# Side-chain changes in a nanobody designed against a Thalassotalea cell division inhibitor

The target is a cell division inhibitor from Thalassotalea, possibly a single domain of it.

Target sequence: MNNLTTVSTTAKRPIHWLNVKSIQEVSQASLQYVDICKRHALDKKWVLLVNPEGEAIAALNDLPHLDKSKILKVNTTKTPVSFDNIKSALCKGNCSAVVLCNPCLKQQEIAELQKYARLGKTECVVLTNNKTIH

Starting nanobody, numbered sequentially along the chain: QVQLVESGGGLVQAGGSLRLSCTASGRGASSYDMAWFRQAPGKEREFLATVSWDGSIIYYMDSVKGRFTISRDKGKNTVYLQMDSLKPEDTAVYYCTAGKLISMDFPYWGQGTQVTVSS

The two are predicted to dock like this:
């Protein structure tokens, strides 16, 4: 367990353009989708969800007050989304957030996403089944 | 530079169907992803559906899923929007767009075609 302190009472929670989160359960993923979409709900830019898990993403359907007109869910199971496509999604400025679900990227490429997210002022969240405990 | 021409709009009774078409021309037209947007009076533009340049990715917003079908004829550089089970709230100007789906960057827009659904 890696959260013995309350997150809200940690000194400052700086804006991180890249957040990588290990998700082990469907309910954890659902909470992340709901949280991200709510944080950007008043933004006029898109929230892009790449290959979201169907069971987990269904939680958005239960939010009648969420304006879903700016939420795009892209499923690319036949053709993986390339690093270049992800860079473009982050840096073009059309999205306020991009959520990558289990992307086919090297750790080096994932680390580089922060640069492009900052450039486009686009929050990037990576949700992965891999454990973050090392 | 890509030019887009929509057709097929008109007046239809609720429950009816319309088929919109959009033909793309210009340099590189066949390599763009295509999308349909609409705008009802006094409302913001609404993304509806998209199809990738090679047809491998098709996506619909929940508001139209199951009623609208996007398709693409690559030989004619034409995208279609088949609209079934139309409702009065589908009344809007419908726009064909071209660009890149993964970045939601659709810089090329047609002139729009009016669809009016009477109750």
């Amino acid at each position: 367990m890696n959260n013995l302190t309350t997150v809200s009472t940690t000194a400052k929670r700086p804006i991180h353009w890249l957040n990588v989160k290990s998700i082990q359960e469907v309910s954890q993923a659902s909470l992340q989708y709901v949280d991200i979409c709510k944080r950007h709900a008043l933004d006029k830019k898109w929230v892009l969800l790449v290959n979201p898990e169907g069971e987990a993403i269904a939680a958005l359907n239960d939010l009648p007050h969420l304006d879903k007109s700016k939420i795009l869910k892209v499923n690319t199971t036949k053709t993986p989304v390339s690093f270049d496509n992800i860079k473009s999604a982050l840096c073009k400025g059309n999205c306020s957030a991009v959520v990558l679900c289990n992307p086919c990227l090297k750790q080096q490429e994932i680390a580089e996403l922060q640069k492009y997210a900052r450039l486009g002022k686009t929050e990037c969240v990576v949700l992965t089944n891999n454990k973050t405990i090392h | 530079q890509v030019q887009l021409v929509e057709s097929g709009g008109g007046l239809v009774q609720a429950g009816g169907s319309l088929r919109l078409s959009c033909t793309a021309s210009g340099r590189g037209a066949s390599s763009y992803d295509m999308a349909w947007f609409r705008q009802a009076p006094g409302k913001e533009r609404e993304f509806l559906a998209t199809v990738s340049w090679d047809g491998s990715i098709i996506y619909y917003m929940d508001s139209v899923k199951g009623r609208f079908t996007i398709s693409r004829d690559k030989g004619k550089n034409t995208v279609y929007l088949q609209m079934d089970s139309l409702k009065p709230e589908d009344t809007a100007v419908y726009y064909c767009t071209a660009g890149k789906l993964i970045s939601m960057d659709f810089p090329y827009w047609g002139q729009g075609t009016q669809v009016t659904v009477s109750s």

All structures and outcomes below are computed predictions, and none has been checked by experiment.

(1) The first mutant carries Ile102Met in the nanobody's CDR3. The starting design has no reliably predicted binding mode, so Ile102 has no contacts to assign. The mutant comes out ahead in the prediction and becomes the incumbent. Met102 lightly brushes the target's Leu48, Val50, Val74, Val81, Asn85 and Ala89. This patch is largely nonpolar, and an unbranched, flexible side chain may reach it more easily than isoleucine does.

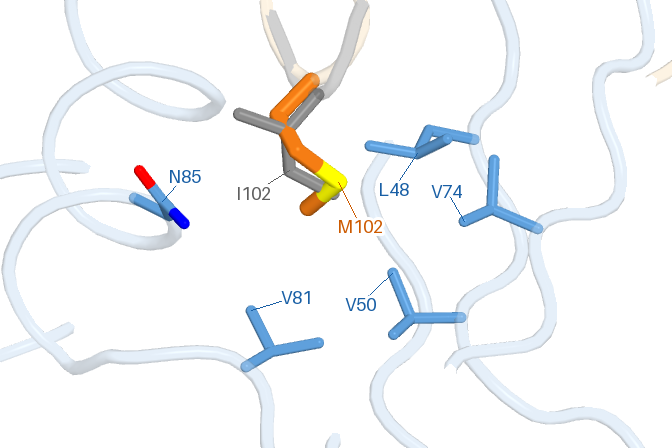
Ile102Met beside target Leu48, Val50, Val74, Val81 and Asn85, with the old side chain in gray, the new one in orange and target residues in blue. Each close-up shows one of several predicted models, with close polar atoms joined by dashes; only those that persist from model to model count as bonds in the text.

(2) Asp105Ser changes a CDR3 residue that lies against the target's Lys92 and forms a salt bridge with it. The mutant is inferior by the score, and Asp105 stays. The complex can no longer be modelled with confidence, which suggests that the charge pair helps to position the loop at this stage.

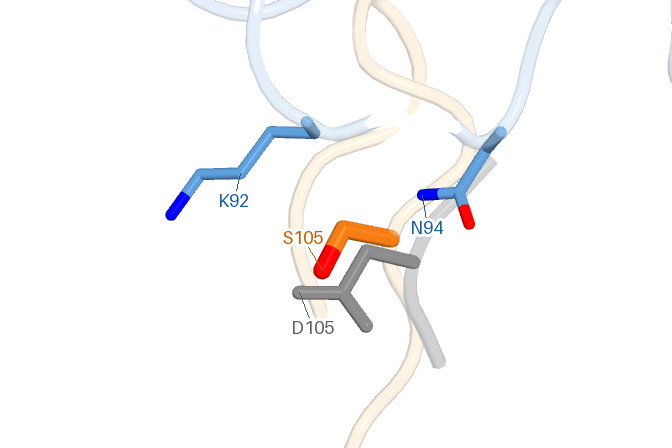
Asp105Ser with target Lys92 and Asn94.

(3) Ser103Phe alters a CDR3 serine that rests on the target's helical Ser88 and Lys92 and makes a backbone hydrogen bond to its Asn94. The change is predicted to impair binding severely and is dropped. No dependable binding mode emerges, perhaps because a phenyl ring is too bulky so close to the helix.

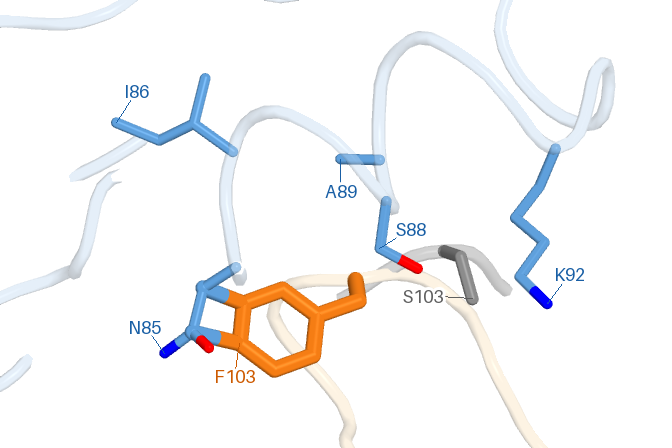
Ser103Phe with target Asn85, Ile86, Ser88, Ala89 and Lys92.

(4) Met102Trp replaces the methionine that grazes the nonpolar patch. This mutant comes out far ahead in the prediction and is the new incumbent. Trp102 sits firmly against the target's Leu48, Val50, Val74, Thr76, Val81 and Asn85. The nanobody's Phe47 also gains contact with target Leu72, while its Tyr59 meets Val74 and hydrogen-bonds to the backbone of Lys73. The broad, rigid indole probably fills space that methionine leaves open, settling the neighbouring interface as well.

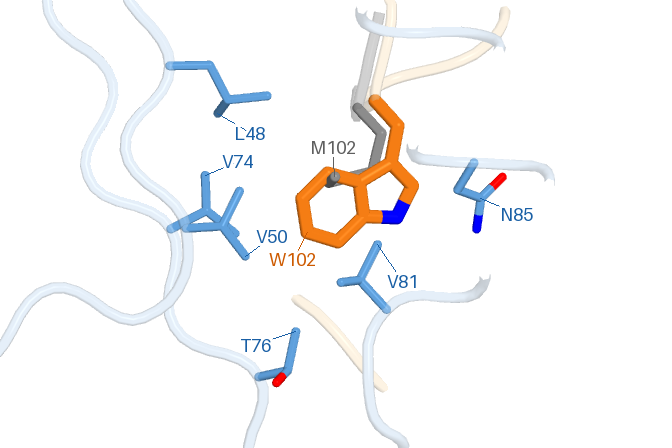
Met102Trp with target Leu48, Val50, Val74, Thr76, Val81 and Asn85.

(5) Ser103Thr adds a methyl group to the serine lying against target Ser88 and Lys92. The mutant falls behind in the prediction and is not kept. Thr103 retains both contacts and the backbone hydrogen bond to Asn94, so the contacts do not explain the loss. A branched side chain may fit this turn of the loop less comfortably.

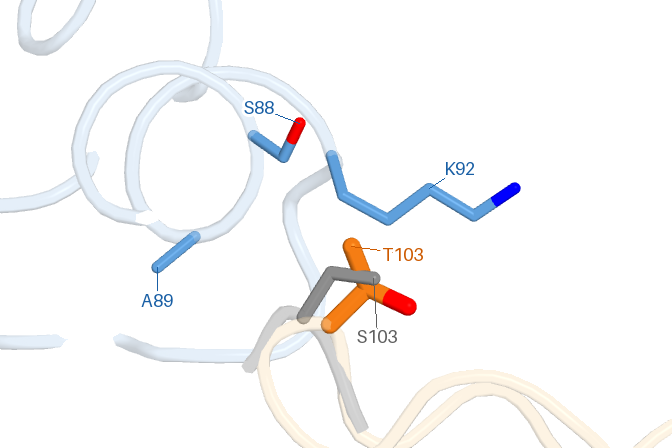
Ser103Thr with target Ser88, Ala89 and Lys92.

(6) Ser103Phe is now tried alongside Trp102, with the serine still facing target Ser88 and Lys92. The mutant is far inferior by the score, and the incumbent stands. Phe103 preserves the serine's contacts, Trp102 gains a backbone-to-backbone hydrogen bond with target Ala89, and Met104 reaches target Cys95. However, the nanobody's Tyr59 leaves Val74, and its Asp105 loses Lys92 altogether. The ring seems to be accommodated only by shifting the interface.

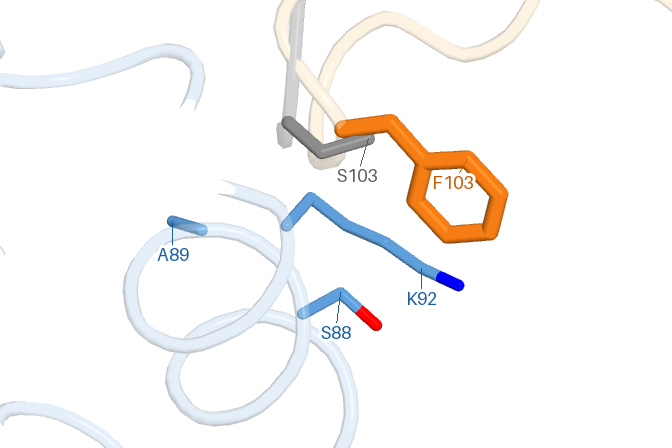
Ser103Phe with target Ser88, Ala89 and Lys92.

(7) Lys100Asn changes a CDR3 residue with no persistent target contact. The score is essentially unchanged, and Lys100 is retained. Asn100 skims the target's Asn85 and Ser88, while Trp102 loses its contact with Leu48. These small differences either cancel or matter little.

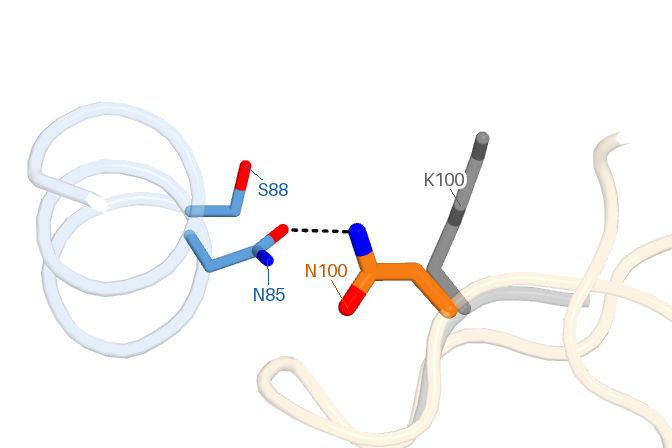
Lys100Asn with target Asn85 and Ser88.

(8) Tyr59Leu replaces the CDR2 tyrosine that lies along the target strand at Leu72, Lys73 and Val74 and hydrogen-bonds to the Lys73 backbone. The mutant is about level in the prediction, so the incumbent remains. Leu59 touches only Val74. The ring and its hydrogen bond thus appear dispensable, with a simple nonpolar contact serving about as well.

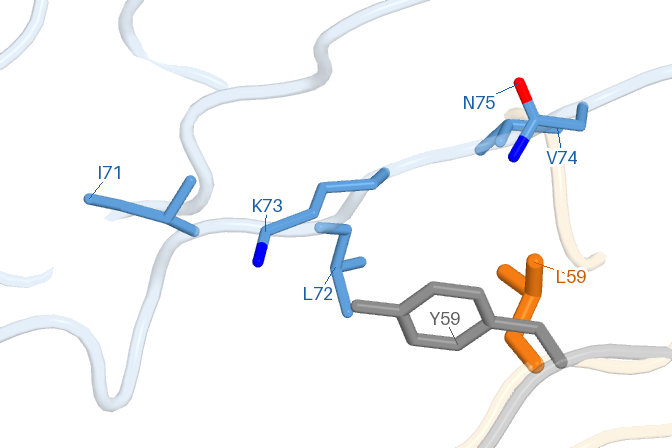
Tyr59Leu with target Ile71, Leu72, Lys73, Val74 and Asn75.

(9) Gly28Asn adds a side chain in CDR1, where the glycine has no regular contact with the target. Predicted binding hardly moves, and the change is not adopted. Asn28 also stays clear of the target, which probably explains the indifference.

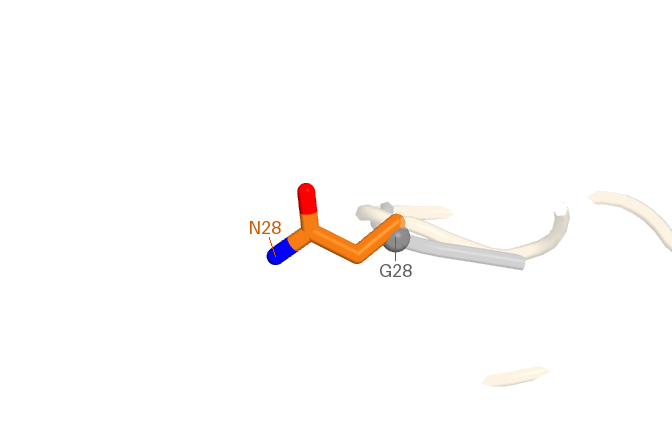
Gly28Asn, with no target residue close enough to be drawn.

(10) Trp102Tyr exchanges the indole covering target Leu48, Val50, Val74, Thr76, Val81 and Asn85 for a phenol. The change is predicted to impair binding, and Trp102 stays. Tyr102 holds Val74, Val81 and Asn85 but misses the rest. The nanobody's Tyr59 also loses Val74 and its hydrogen bond to Lys73, and the salt bridge from its Asp62 to Lys73 disappears. A single ring seems too small to span the patch.

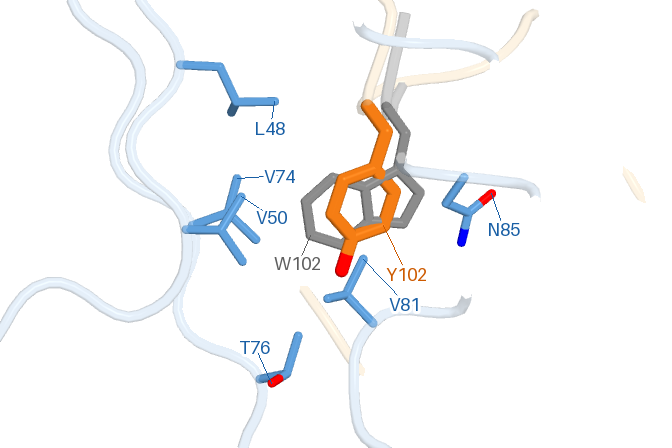
Trp102Tyr with target Leu48, Val50, Val74, Thr76, Val81 and Asn85.

(11) Ser103Asp places a negative charge at the position touching target Ser88 and Lys92. The mutant comes out behind in the prediction and is set aside. Asp103 keeps Lys92 and the backbone bond to Asn94, but loses Ser88 and forms no salt bridge. As with phenylalanine here, Trp102 bonds to the Ala89 backbone and Met104 reaches Cys95, while the nanobody's Tyr59 and Asp105 loosen from Val74 and Lys92 respectively. Met104 also loses its own backbone bond to Asn94. Every replacement tried is larger than serine, so limited room is a plausible common cause.

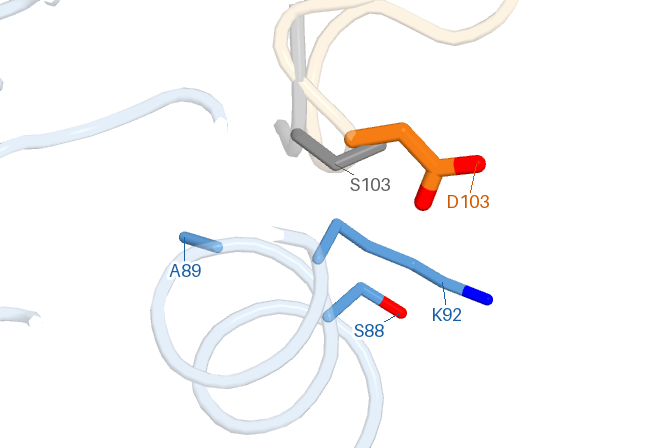
Ser103Asp with target Ser88, Ala89 and Lys92.

(12) Trp102Phe puts a purely hydrocarbon ring in place of the indole on the nonpolar patch. By the score this mutant is inferior, and it is not carried forward. Like tyrosine, Phe102 reaches target Val74, Val81 and Asn85 but not Leu48, Val50 or Thr76, and the nanobody's Tyr59 again parts from Val74. The parallel points to ring size, more than tyrosine's hydroxyl, as the shortfall.

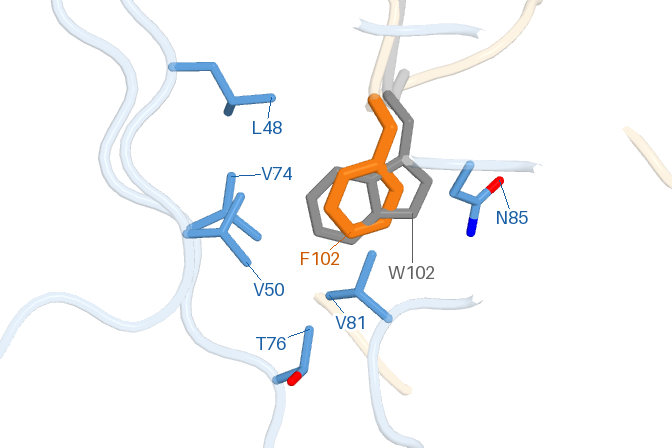
Trp102Phe with target Leu48, Val50, Val74, Thr76, Val81 and Asn85.

(13) Ser56Thr changes a CDR2 residue that only grazes target Thr77. The prediction shows about a tie, and Ser56 stays. Thr56 makes no lasting contact, so the original touch probably contributes little.

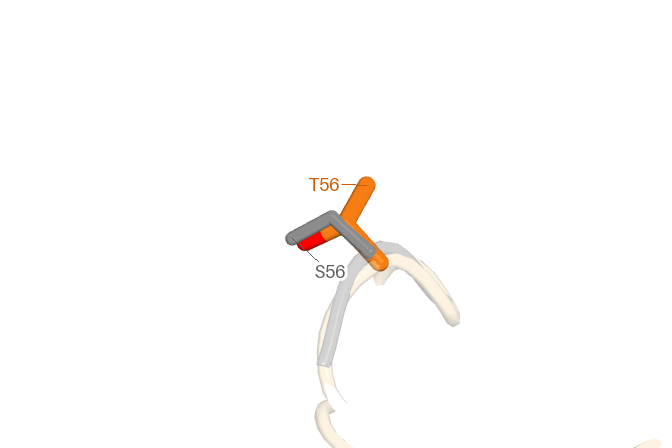
Ser56Thr, with no target residue close enough to be drawn.

(14) Trp102His substitutes an imidazole for the indole resting on target Leu48, Val50, Val74 and their neighbours. The mutant lands far behind in the prediction and is discarded. It has no reliably modelled placement on the target. Histidine is both smaller and more polar than tryptophan, probably a poor match for leucine and valine side chains.

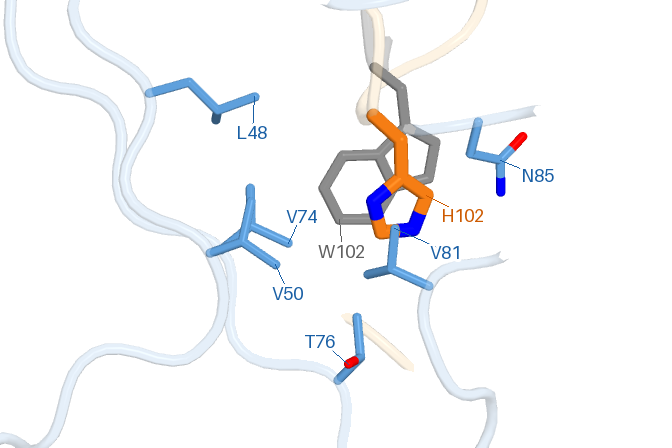
Trp102His with target Leu48, Val50, Val74, Thr76, Val81 and Asn85.

(15) Ala29Pro alters a CDR1 residue that does not consistently touch the target. The mutant is comparable by the score, and the incumbent is unchanged. Pro29 makes no contact either, and any stiffening of this loop seems to matter little.

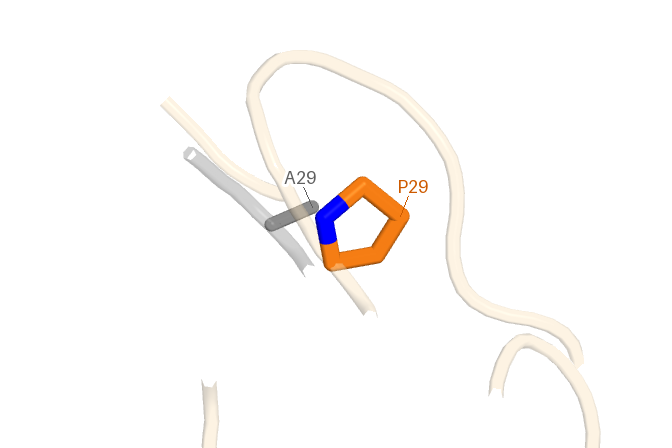
Ala29Pro, with no target residue close enough to be drawn.

(16) This mutant combines Ser56Ala, Ile57Val and Tyr59His in CDR2 with Asp105Leu in CDR3. Beforehand, Ser56 grazes target Thr77, Ile57 rests on Thr76, Tyr59 lines the strand from Leu72 to Val74, and Asp105 pairs with Lys92. Together the changes are predicted to impair binding greatly, and none is kept. Ala56 brushes Asn75 and Lys78, and Val57 moves to Val74. His59 keeps Leu72, Lys73 and the hydrogen bond but loses Val74. Leu105 merely skims Asn94, and the nanobody's Met104 loses its backbone bond to that residue. A loosened CDR3 may contribute, but no single change can be blamed.

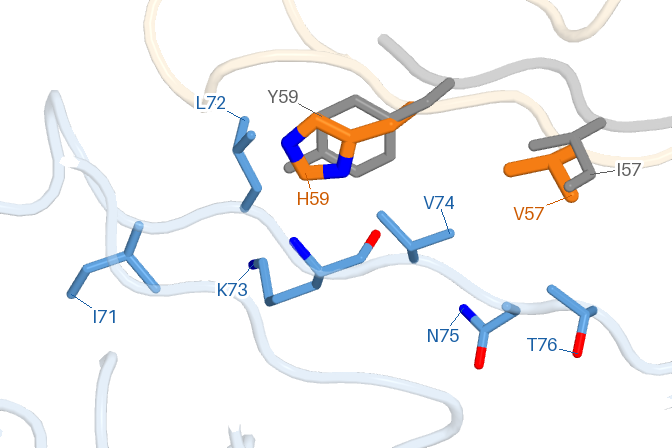
Tyr59His and Ile57Val with target Ile71, Leu72, Lys73, Val74, Asn75 and Thr76.

(17) This mutant combines Ser30Asp in CDR1, Tyr59Ile in CDR2, and Gly99Tyr and Pro107Leu in CDR3. Of the original residues, only Tyr59 steadily touches the target, along Leu72, Lys73 and Val74. The mutant is superior by the score and becomes the incumbent with all four changes. Ile59 contacts only Val74, and the other new side chains make no steady contact. The nanobody's framework residues Phe37 and Met61 now meet target Trp46 and Leu72 respectively, and Trp102 gains the backbone bond to Ala89 while losing Leu48. Asp105 loses Lys92, salt bridge included. The changes may reshape CDR3 and bring the framework closer, but their individual contributions cannot be separated.

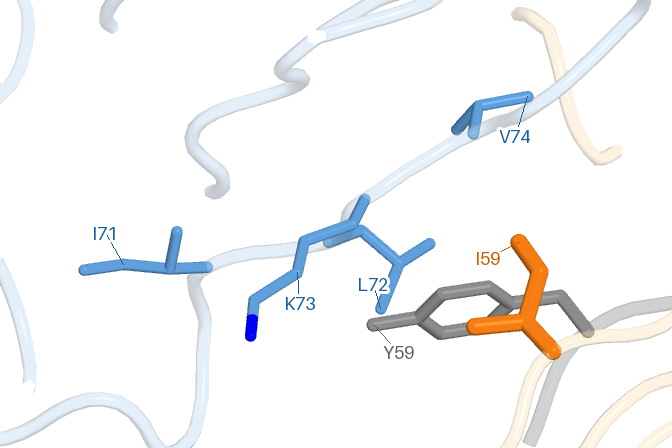
Tyr59Ile with target Ile71, Leu72, Lys73 and Val74.

This last mutant is the best design overall, far ahead of the start in the prediction and with a confidently modelled interface. It differs from the start by Ser30Asp, Tyr59Ile, Gly99Tyr, Ile102Trp and Pro107Leu.

Final sequence: QVQLVESGGGLVQAGGSLRLSCTASGRGADSYDMAWFRQAPGKEREFLATVSWDGSIIIYMDSVKGRFTISRDKGKNTVYLQMDSLKPEDTAVYYCTAYKLWSMDFLYWGQGTQVTVSS

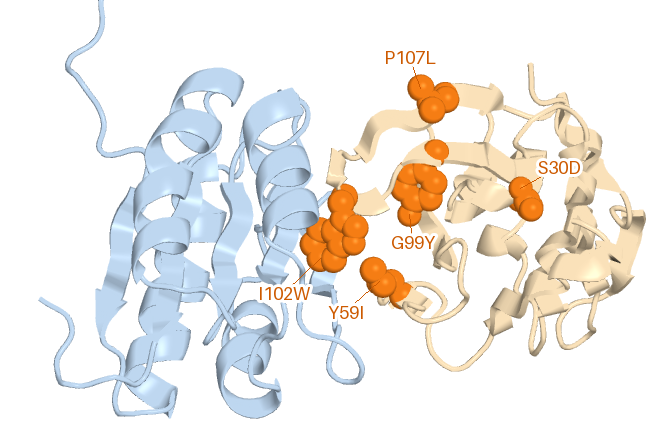
The final complex, with the target in pale blue, the nanobody in pale orange and side chains that differ from the start as orange spheres.

Against this target, the predictions favor a CDR3 anchored by tryptophan at nanobody position 102, covering target Val50, Val74, Thr76, Val81 and Asn85. Methionine, single aromatic rings and especially histidine do less well. Position 103 is best left as a small serine against the target helix, avoiding threonine, aspartate and above all phenylalanine. Both Ser103 and Met104 make backbone hydrogen bonds to target Asn94.

Around this anchor, the final model relies on nonpolar side chains. The nanobody's Met104 lies against target Trp46, Leu48, Leu72 and Cys95. Its Phe37, Phe47 and Phe106 gather at Trp46, Phe47 and Met61 meet Leu72, and Ile57 and Ile59 cover Val74. Of these positions only 59 was varied alone, and there leucine serves about as well as tyrosine.

Charge pairs seem more dependent on context. The nanobody's Asp62 ends up paired with target Lys68, and Asp105 is prudent to retain, although its salt bridge is absent from the final model. Single changes at nanobody positions 28, 29, 56 and 100, at or beyond the edge of the interface, bring no clear predicted benefit.